# Fitting a nanobody to Clostridium NrdH-redoxin

The surface this nanobody covers on Clostridium NrdH-redoxin is mostly loop: a central stretch running through glutamine, serine, glycine and valine, flanked by a cysteine and tryptophan patch, a helix and another short loop. The structures and binding effects described here all come from computation, with nothing measured.

Target sequence: MVKVYSTPTCPWCVKAKSYLKSQNIEFEDLNVQEDLKAREEMLNLSKQSGVPVINVDGNIVVGFDKPAIDNLLLNK

Starting nanobody (VHH): EVQLVESGGGLVQAGGSLRLSCAASGSISDIYAIGWYRQAPGKQRVVVASIGFGFLTFYSNSVKGRFTISRDNAKNTVYLQMNSLKPEDTAVYYCWLRDYDLNEYWGQGTQVTVSS

Structure prediction before any mutation:
Amino acid sequence: MVKVYSTPTCPWCVKAKSYLKSQNIEFEDLNVQEDLKAREEMLNLSKQSGVPVINVDGNIVVGFDKPAIDNLLLNK
Amino acid sequence: EVQLVESGGGLVQAGGSLRLSCAASGSISDIYAIGWYRQAPGKQRVVVASIGFGFLTFYSNSVKGRFTISRDNAKNTVYLQMNSLKPEDTAVYYCWLRDYDLNEYWGQGTQVTVSS
């Protein structure tokens, strides 16, 4: 399961989600500006406050790190 | 190239307060997150607080309620207000910045010493 912690207007968040869609990867889109539970989850998992944060089956990627995302997706 | 310059460290008695400042300069793209780590003698460098996009803040449990991170919107400057200081807060405090190109930058560190 892939989760993307983002805000709607964050340019790198938009870029990350567009990339996942282009690869036909299903993901849960969590809006940390509006969803306080998702916000706390992101903060606890990543120990920092930037977006995007991408959770690939429990593996936390801080920022749109495409090489890291590609490596994790190939392991699934 | 980004440079981070910390200031505001020093010696303070337990229960006291200090305010750290970190000024970021150089070729700065958009800031992903900026904040503070600390390293106590004989321990690993650990996160203290950070502030990110939309001014979301994170605090480690050991400082929550006592420390406040803030950012000046007109400047690339972040502040850490440290209240109710304890001897266990004694550490070198490092400013840390991550940009959207996934680069990380660290300051030289500023010593904070809390005496009983």

Numbering runs sequentially along each chain, without an antibody scheme. Every substitution is in the binder, and each variant is compared with the parent sequence, meaning the best design up to that point.

## The centre of the site

Y32W with L56W and D101Q appears, in the model, to impair binding severely. Binder Y32 in CDR1 originally lies against target Q48, G50, V51, V62 and G63, hydrogen bonding to the backbone of G50, P52 and G63. Binder L56 in CDR2 rests on target R39, while D101 in CDR3 only grazes target W12. The variant cannot be placed reliably, so its contacts are unknown, but tryptophan may be too bulky for the tyrosine's space.

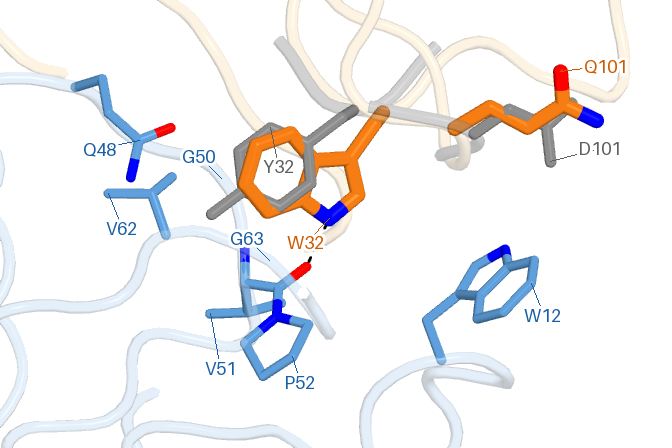
Y32W and D101Q with target W12, Q48, G50, V51 and G63, showing old side chains in gray, new ones in orange and target residues in blue. The close-ups each come from a single predicted structure, whose polar contacts are dashed; some don't hold up in repeat predictions, and the text doesn't count them.

My guess from the prediction is that Y32S, G52N and L56I together weaken binding. No dependable pose emerges. Serine keeps a hydroxyl but lacks the ring and reach of binder Y32. Asparagine adds a side chain where the backbone of binder G52, in CDR2, bonds to target S49, and isoleucine reshapes the contact with target R39. Any of these could contribute.

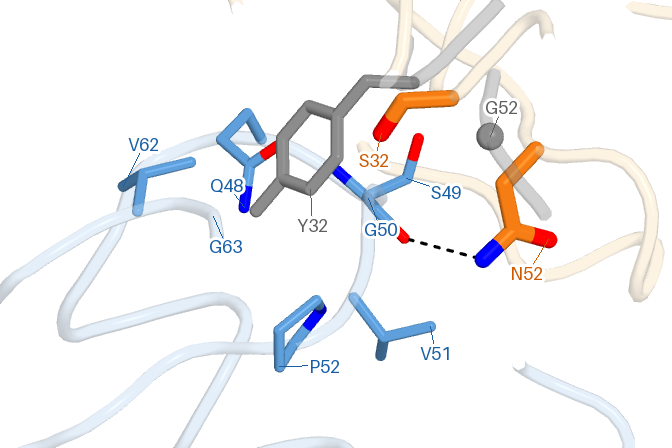
Y32S and G52N with target Q48, S49, G50, V51 and G63.

The modelled interaction made by the Y32W, R98E variant loses a great deal of strength against the parent sequence. Binder R98 in CDR3 hydrogen bonds to the backbone of target V62, and glutamate cannot act as a donor in its place. With no trustworthy pose, I can't separate that from the tryptophan, which again removes the tyrosine hydroxyl.

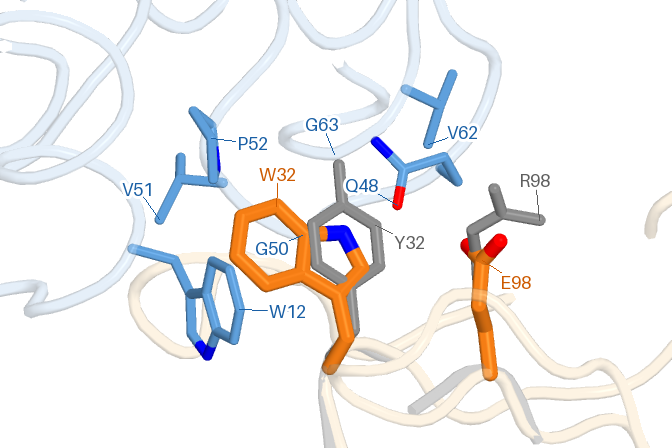
Y32W and R98E laid onto the parent's pose, with target W12, Q48, G50, V62 and G63.

## The flanks of the site

With F58L and Y100I, predicted affinity probably sinks below that of the parent sequence. Binder F58 in CDR2 covers target L43, K47 and Q48, while binder Y100 in CDR3 leans on target W12 and bonds to the V51 backbone. The variant's placement is uncertain. Both replacements are hydrophobic, which suggests that greasiness alone cannot stand in for at least one of these rings.

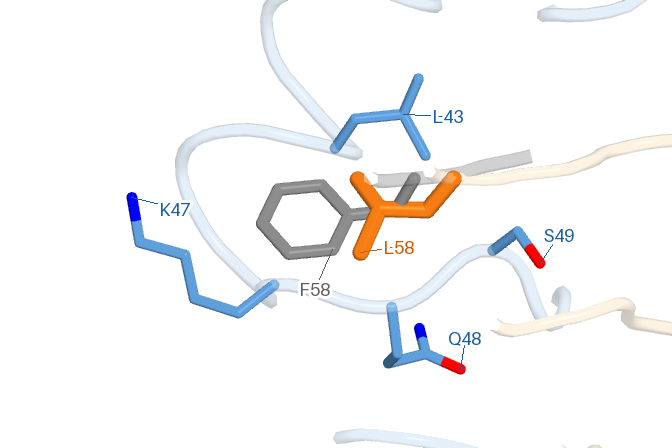
F58L with target L43, K47, Q48 and S49.

The computed binding call for F53G with F58D is a large loss. Binder F53 in CDR2 sits against target C10 and V51, and glycine removes that side chain entirely. Aspartate at binder 58 could in principle pair with target K47, but it would also put a charge beside L43. No reliable complex results, plausibly because both edges lose nonpolar surface.

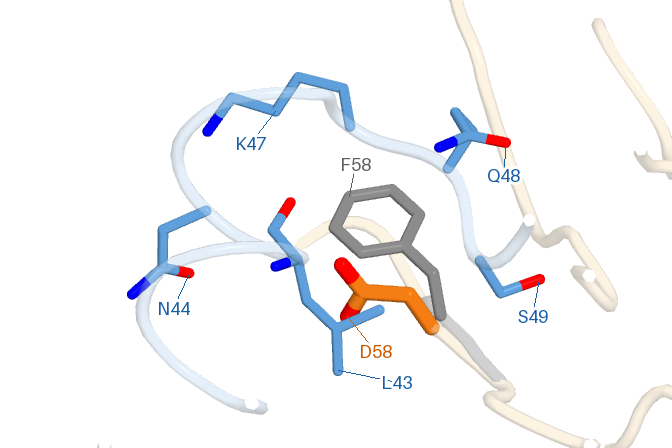
F58D laid onto the parent's pose, with target L43, N44, K47, Q48 and S49.

Against the target, the F58A, Y100R variant is predicted to perform far worse than the parent sequence. Alanine is presumably too short to span target L43, K47 and Q48. Arginine can stack on a tryptophan such as target W12, but there is no convincing pose to show it replacing binder Y100 that way.

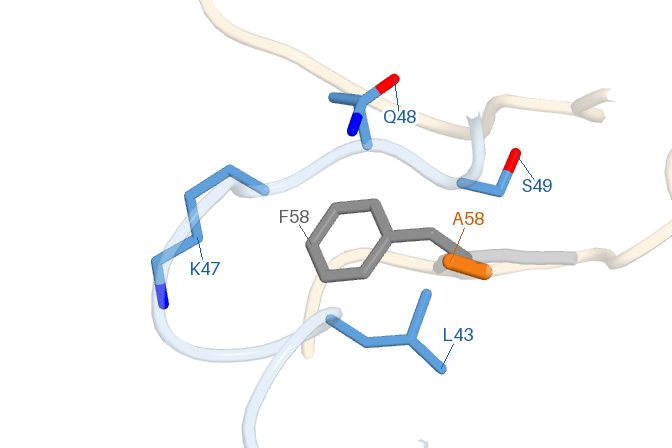
F58A laid onto the parent's pose, with target L43, K47, Q48 and S49.

## CDR2 along target S49

I51M with G52M appears to impair modelled binding heavily. In the parent sequence, both binder residues hydrogen bond to target S49 through their backbones. The variant has no settled placement. Backbone bonds need a close approach, so I suspect that a methionine in place of glycine holds the chains apart.

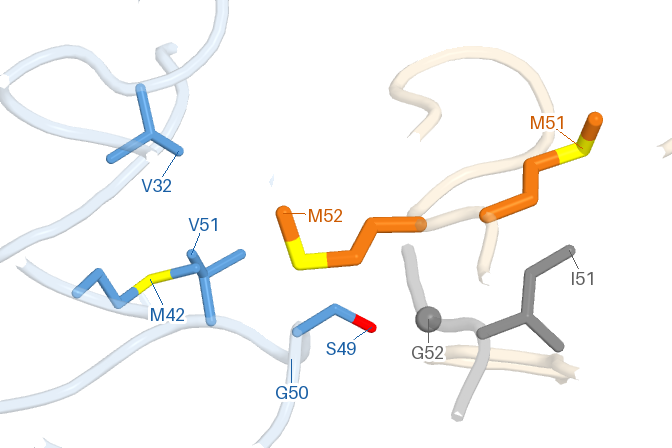
G52M and I51M with target V32, M42, S49, G50 and V51.

My guess, going by the computation, is that S50N with D101H strengthens binding. Binder N50 in CDR2 preserves the serine's hydrogen bonding to target S49 and also rests against Q48. Binder H101 packs against target W12, which the aspartate hardly reached. Binder I51 gives up its bond to target S49, and binder L102 its contact with target G63. A longer polar side chain and a ring beside the tryptophan are both plausible benefits, though neither is isolated. Both are carried forward in the new parent sequence.

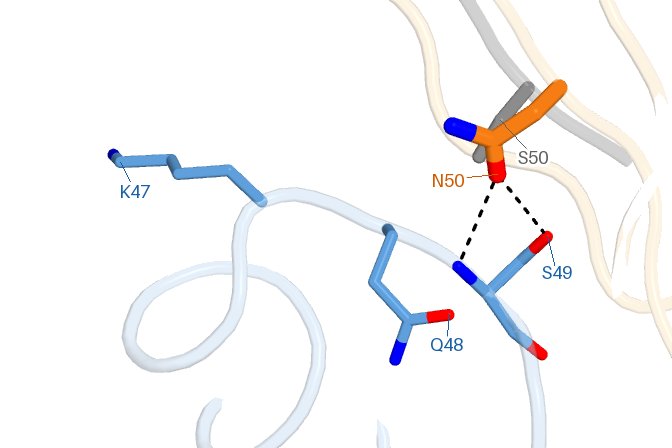
S50N with target K47, Q48 and S49.

The predicted interaction of the G52F, R98V variant loses much of the parent sequence's strength. Binder R98 by now only brushes target V62, so valine has little direct contact to forfeit. No pose is dependable, but a phenyl ring where binder G52 meets target S49 is the likelier problem.

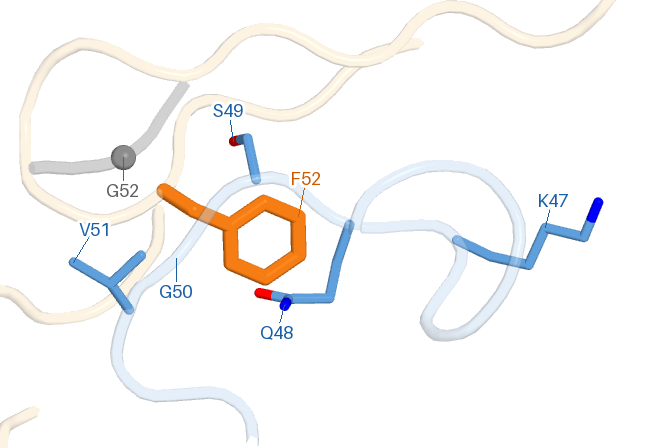
G52F laid onto the parent's pose, with target K47, Q48, S49, G50 and V51.

For G52T, T57S and L102I, computed affinity probably falls below the parent sequence's. Binder T52 presses on target S49 without the glycine's backbone bond. Binder L56 also gains contact with S49, while binder F53 comes away from target T9, C10 and V51. Binder S57 in CDR2 stays as peripheral as the threonine, and I102 in CDR3 adds target G63 to its D65 contact. My inference is that even a modest side chain at binder 52 can displace the neighbouring ring.

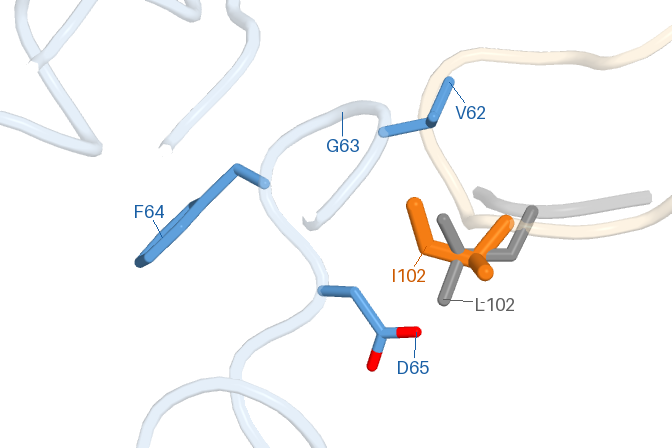
L102I with target V62, G63, F64 and D65.

## CDR1 and its neighbours

The modelled binding call for A33V with R98K is a gain. Binder V33 in CDR1 skims target Q48 and G50 as alanine did, and now S49 too. Binder K98 keeps the positive charge and the faint contact with target V62. Such small contact changes don't explain the improvement. Both substitutions join the parent sequence.

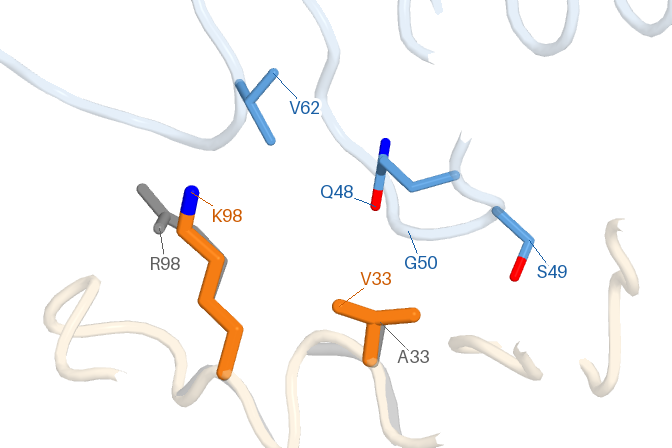
A33V and R98K with target Q48, S49, G50 and V62.

The Y32L, F53L, T57G variant is expected to perform worse against the target than the parent sequence. Binder Y32, which now also hydrogen bonds to target Q48, gives way to a leucine that packs only against G50 and V62, with those hydrogen bonds gone. Binder L53 makes no lasting contact where phenylalanine covered target C10, P11 and V51. Binder G57 drops a marginal touch on target L43. Leucine seems too short for either aromatic role.

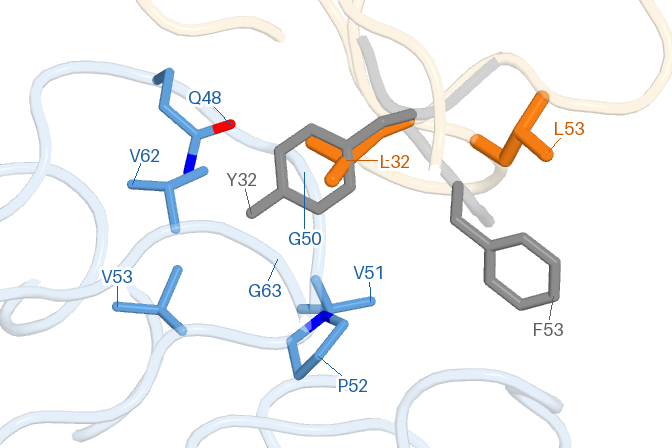
Y32L and F53L with target Q48, G50, V51, V62 and G63.

Y32T with N50Q and T57F appears to impair predicted binding sharply, and leaves no credible pose. Threonine probably cannot carry its hydroxyl as far as binder Y32 does. Glutamine lengthens a binder side chain already fitted to target Q48 and S49, and phenylalanine adds bulk at binder 57, near target L43. The blame can't be apportioned.

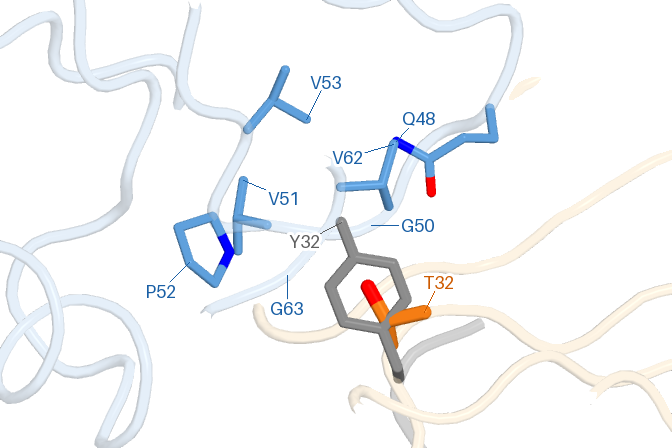
Y32T with target Q48, G50, V51, P52 and G63.

My guess is that I31V, V33N and F58Y together strengthen binding, as modelled. Binder N33 hydrogen bonds to target Q48 and S49, which valine merely skimmed. Binder Y58 retains the ring's contacts with target L43, K47 and Q48 and extends to S49. Binder 31 in CDR1 has no steady contact before or after. Added polar groups plausibly suit this polar loop, though the credit belongs to the set. All three enter the parent sequence.

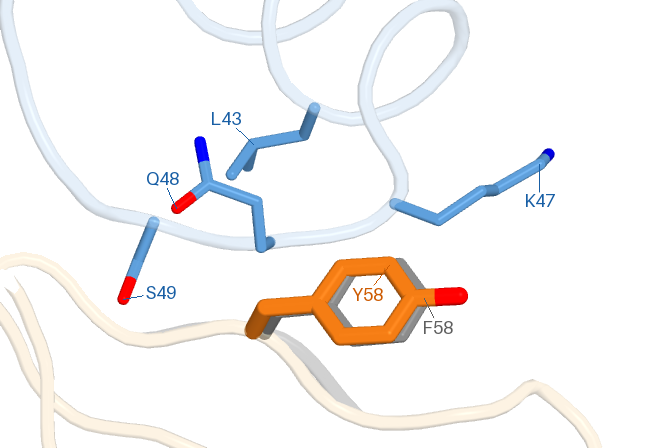
F58Y with target L43, K47, Q48 and S49.

## CDR2 and the cysteine patch

The computed interaction made by the F55D, L56V variant keeps roughly the strength of the parent sequence. Binder 55 in CDR2 stays clear of the target as either residue. Binder V56 retains leucine's contact with target R39 and its backbone bond to S49, and now packs against S49 as well. Binder F53 trades target P11 for T7. This edge seems to have some tolerance, but the parent sequence stays as it is.

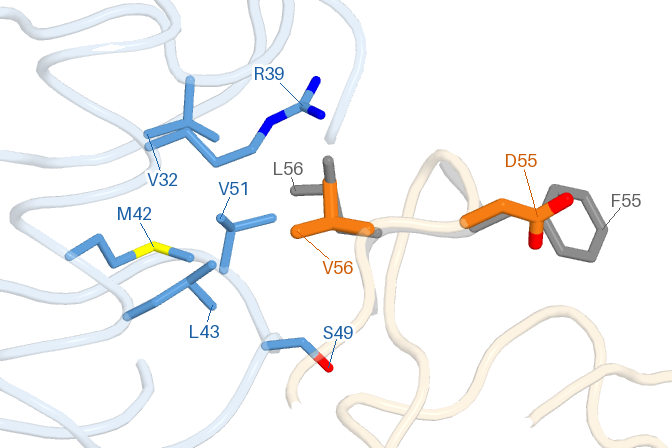
L56V and F55D with target V32, R39, L43 and S49.

The F53W, K98Y variant's predicted affinity probably drops below that of the parent sequence. Binder W53 keeps phenylalanine's contacts with target T9, C10, P11 and V51, and adds packing and a hydrogen bond with T7. Binder Y100 regains its bond to the target V51 backbone, while Y98, like the lysine, scarcely reaches target V62. The contacts don't account for the loss. Removing the positive charge might matter, but that isn't tested alone.

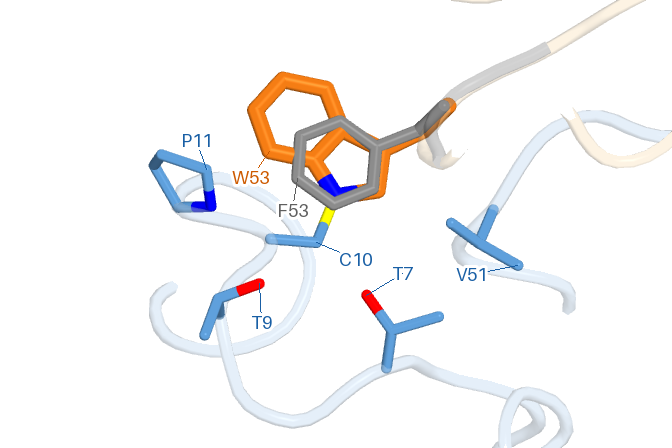
F53W with target T7, T9, C10, P11 and V51.

The predicted binding call for Y32P with L56T is a steep loss, with no reliable placement. Proline has neither the aromatic ring nor the hydroxyl that binder Y32 sets between target Q48 and G63, and it constrains the CDR1 backbone. Threonine makes the contact with target R39 more polar. Since similarly shaped valine is tolerated at binder 56, I suspect the proline more.

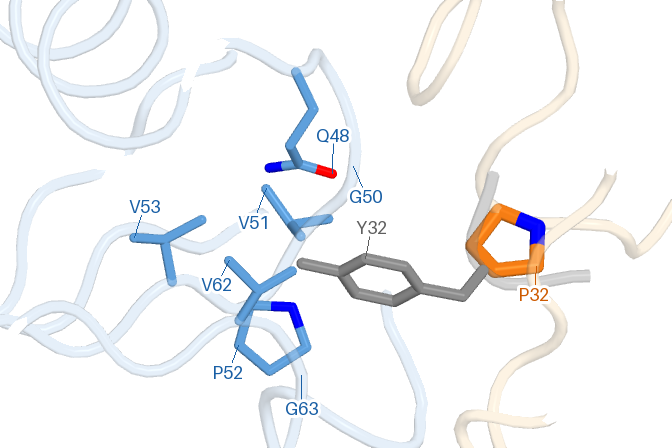
Y32P with target Q48, G50, V51, P52 and G63.

Against the target, the F53I, Y58S, L102V variant performs much worse than the parent sequence in the model. Binder I53 only brushes target P11 and V51, leaving T9 and C10. Binder S58 keeps target Q48 but loses L43, K47 and S49, and binder V102 all but lets go of target D65. Binder Y100 recovers its bond to the target V51 backbone, apparently too little to offset so much lost packing.

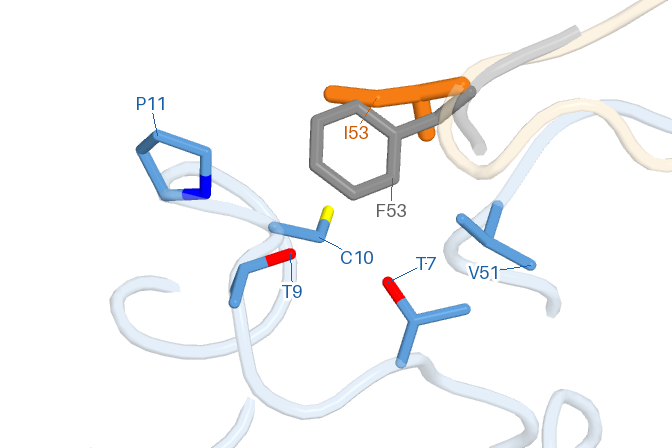
F53I with target T7, T9, C10, P11 and V51.

## What this target wants

The best design overall carries I31V, A33N, S50N, F58Y, R98K and D101H. It is predicted to bind far better than the start, with moderate confidence in the modelled interface.

Final nanobody: EVQLVESGGGLVQAGGSLRLSCAASGSISDVYNIGWYRQAPGKQRVVVANIGFGFLTYYSNSVKGRFTISRDNAKNTVYLQMNSLKPEDTAVYYCWLKDYHLNEYWGQGTQVTVSS

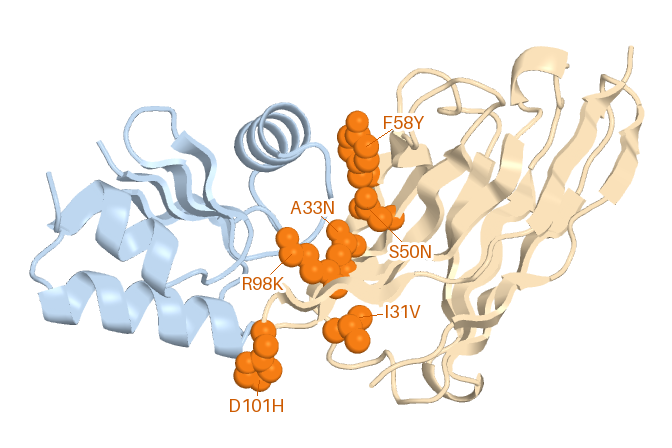
The whole final complex, with the target pale blue, the binder pale orange and side chains that differ from the start as orange spheres.

The predictions favor a tyrosine at binder 32, packed into the centre of the site and hydrogen bonding to target Q48 and the nearby backbone. Around target Q48 and S49 they favor compact polar partners, namely asparagine at binder 33 and 50, with glycine at 52 allowing a close approach.

At the edges they favor rings: binder F53 on the target C10 patch, Y58 across target L43 and K47, and Y100 and H101 against target W12. Binder 56 takes leucine or valine against target R39, L102 rests on target D65, and 98 fares best with a positive charge.

The changes to avoid, by these predictions, are replacing binder Y32, adding a side chain at 52, and swapping the rings at 53, 58 or 100 for nonaromatic residues. Every variant combines substitutions, so each of these preferences is inferred from the pattern across variants.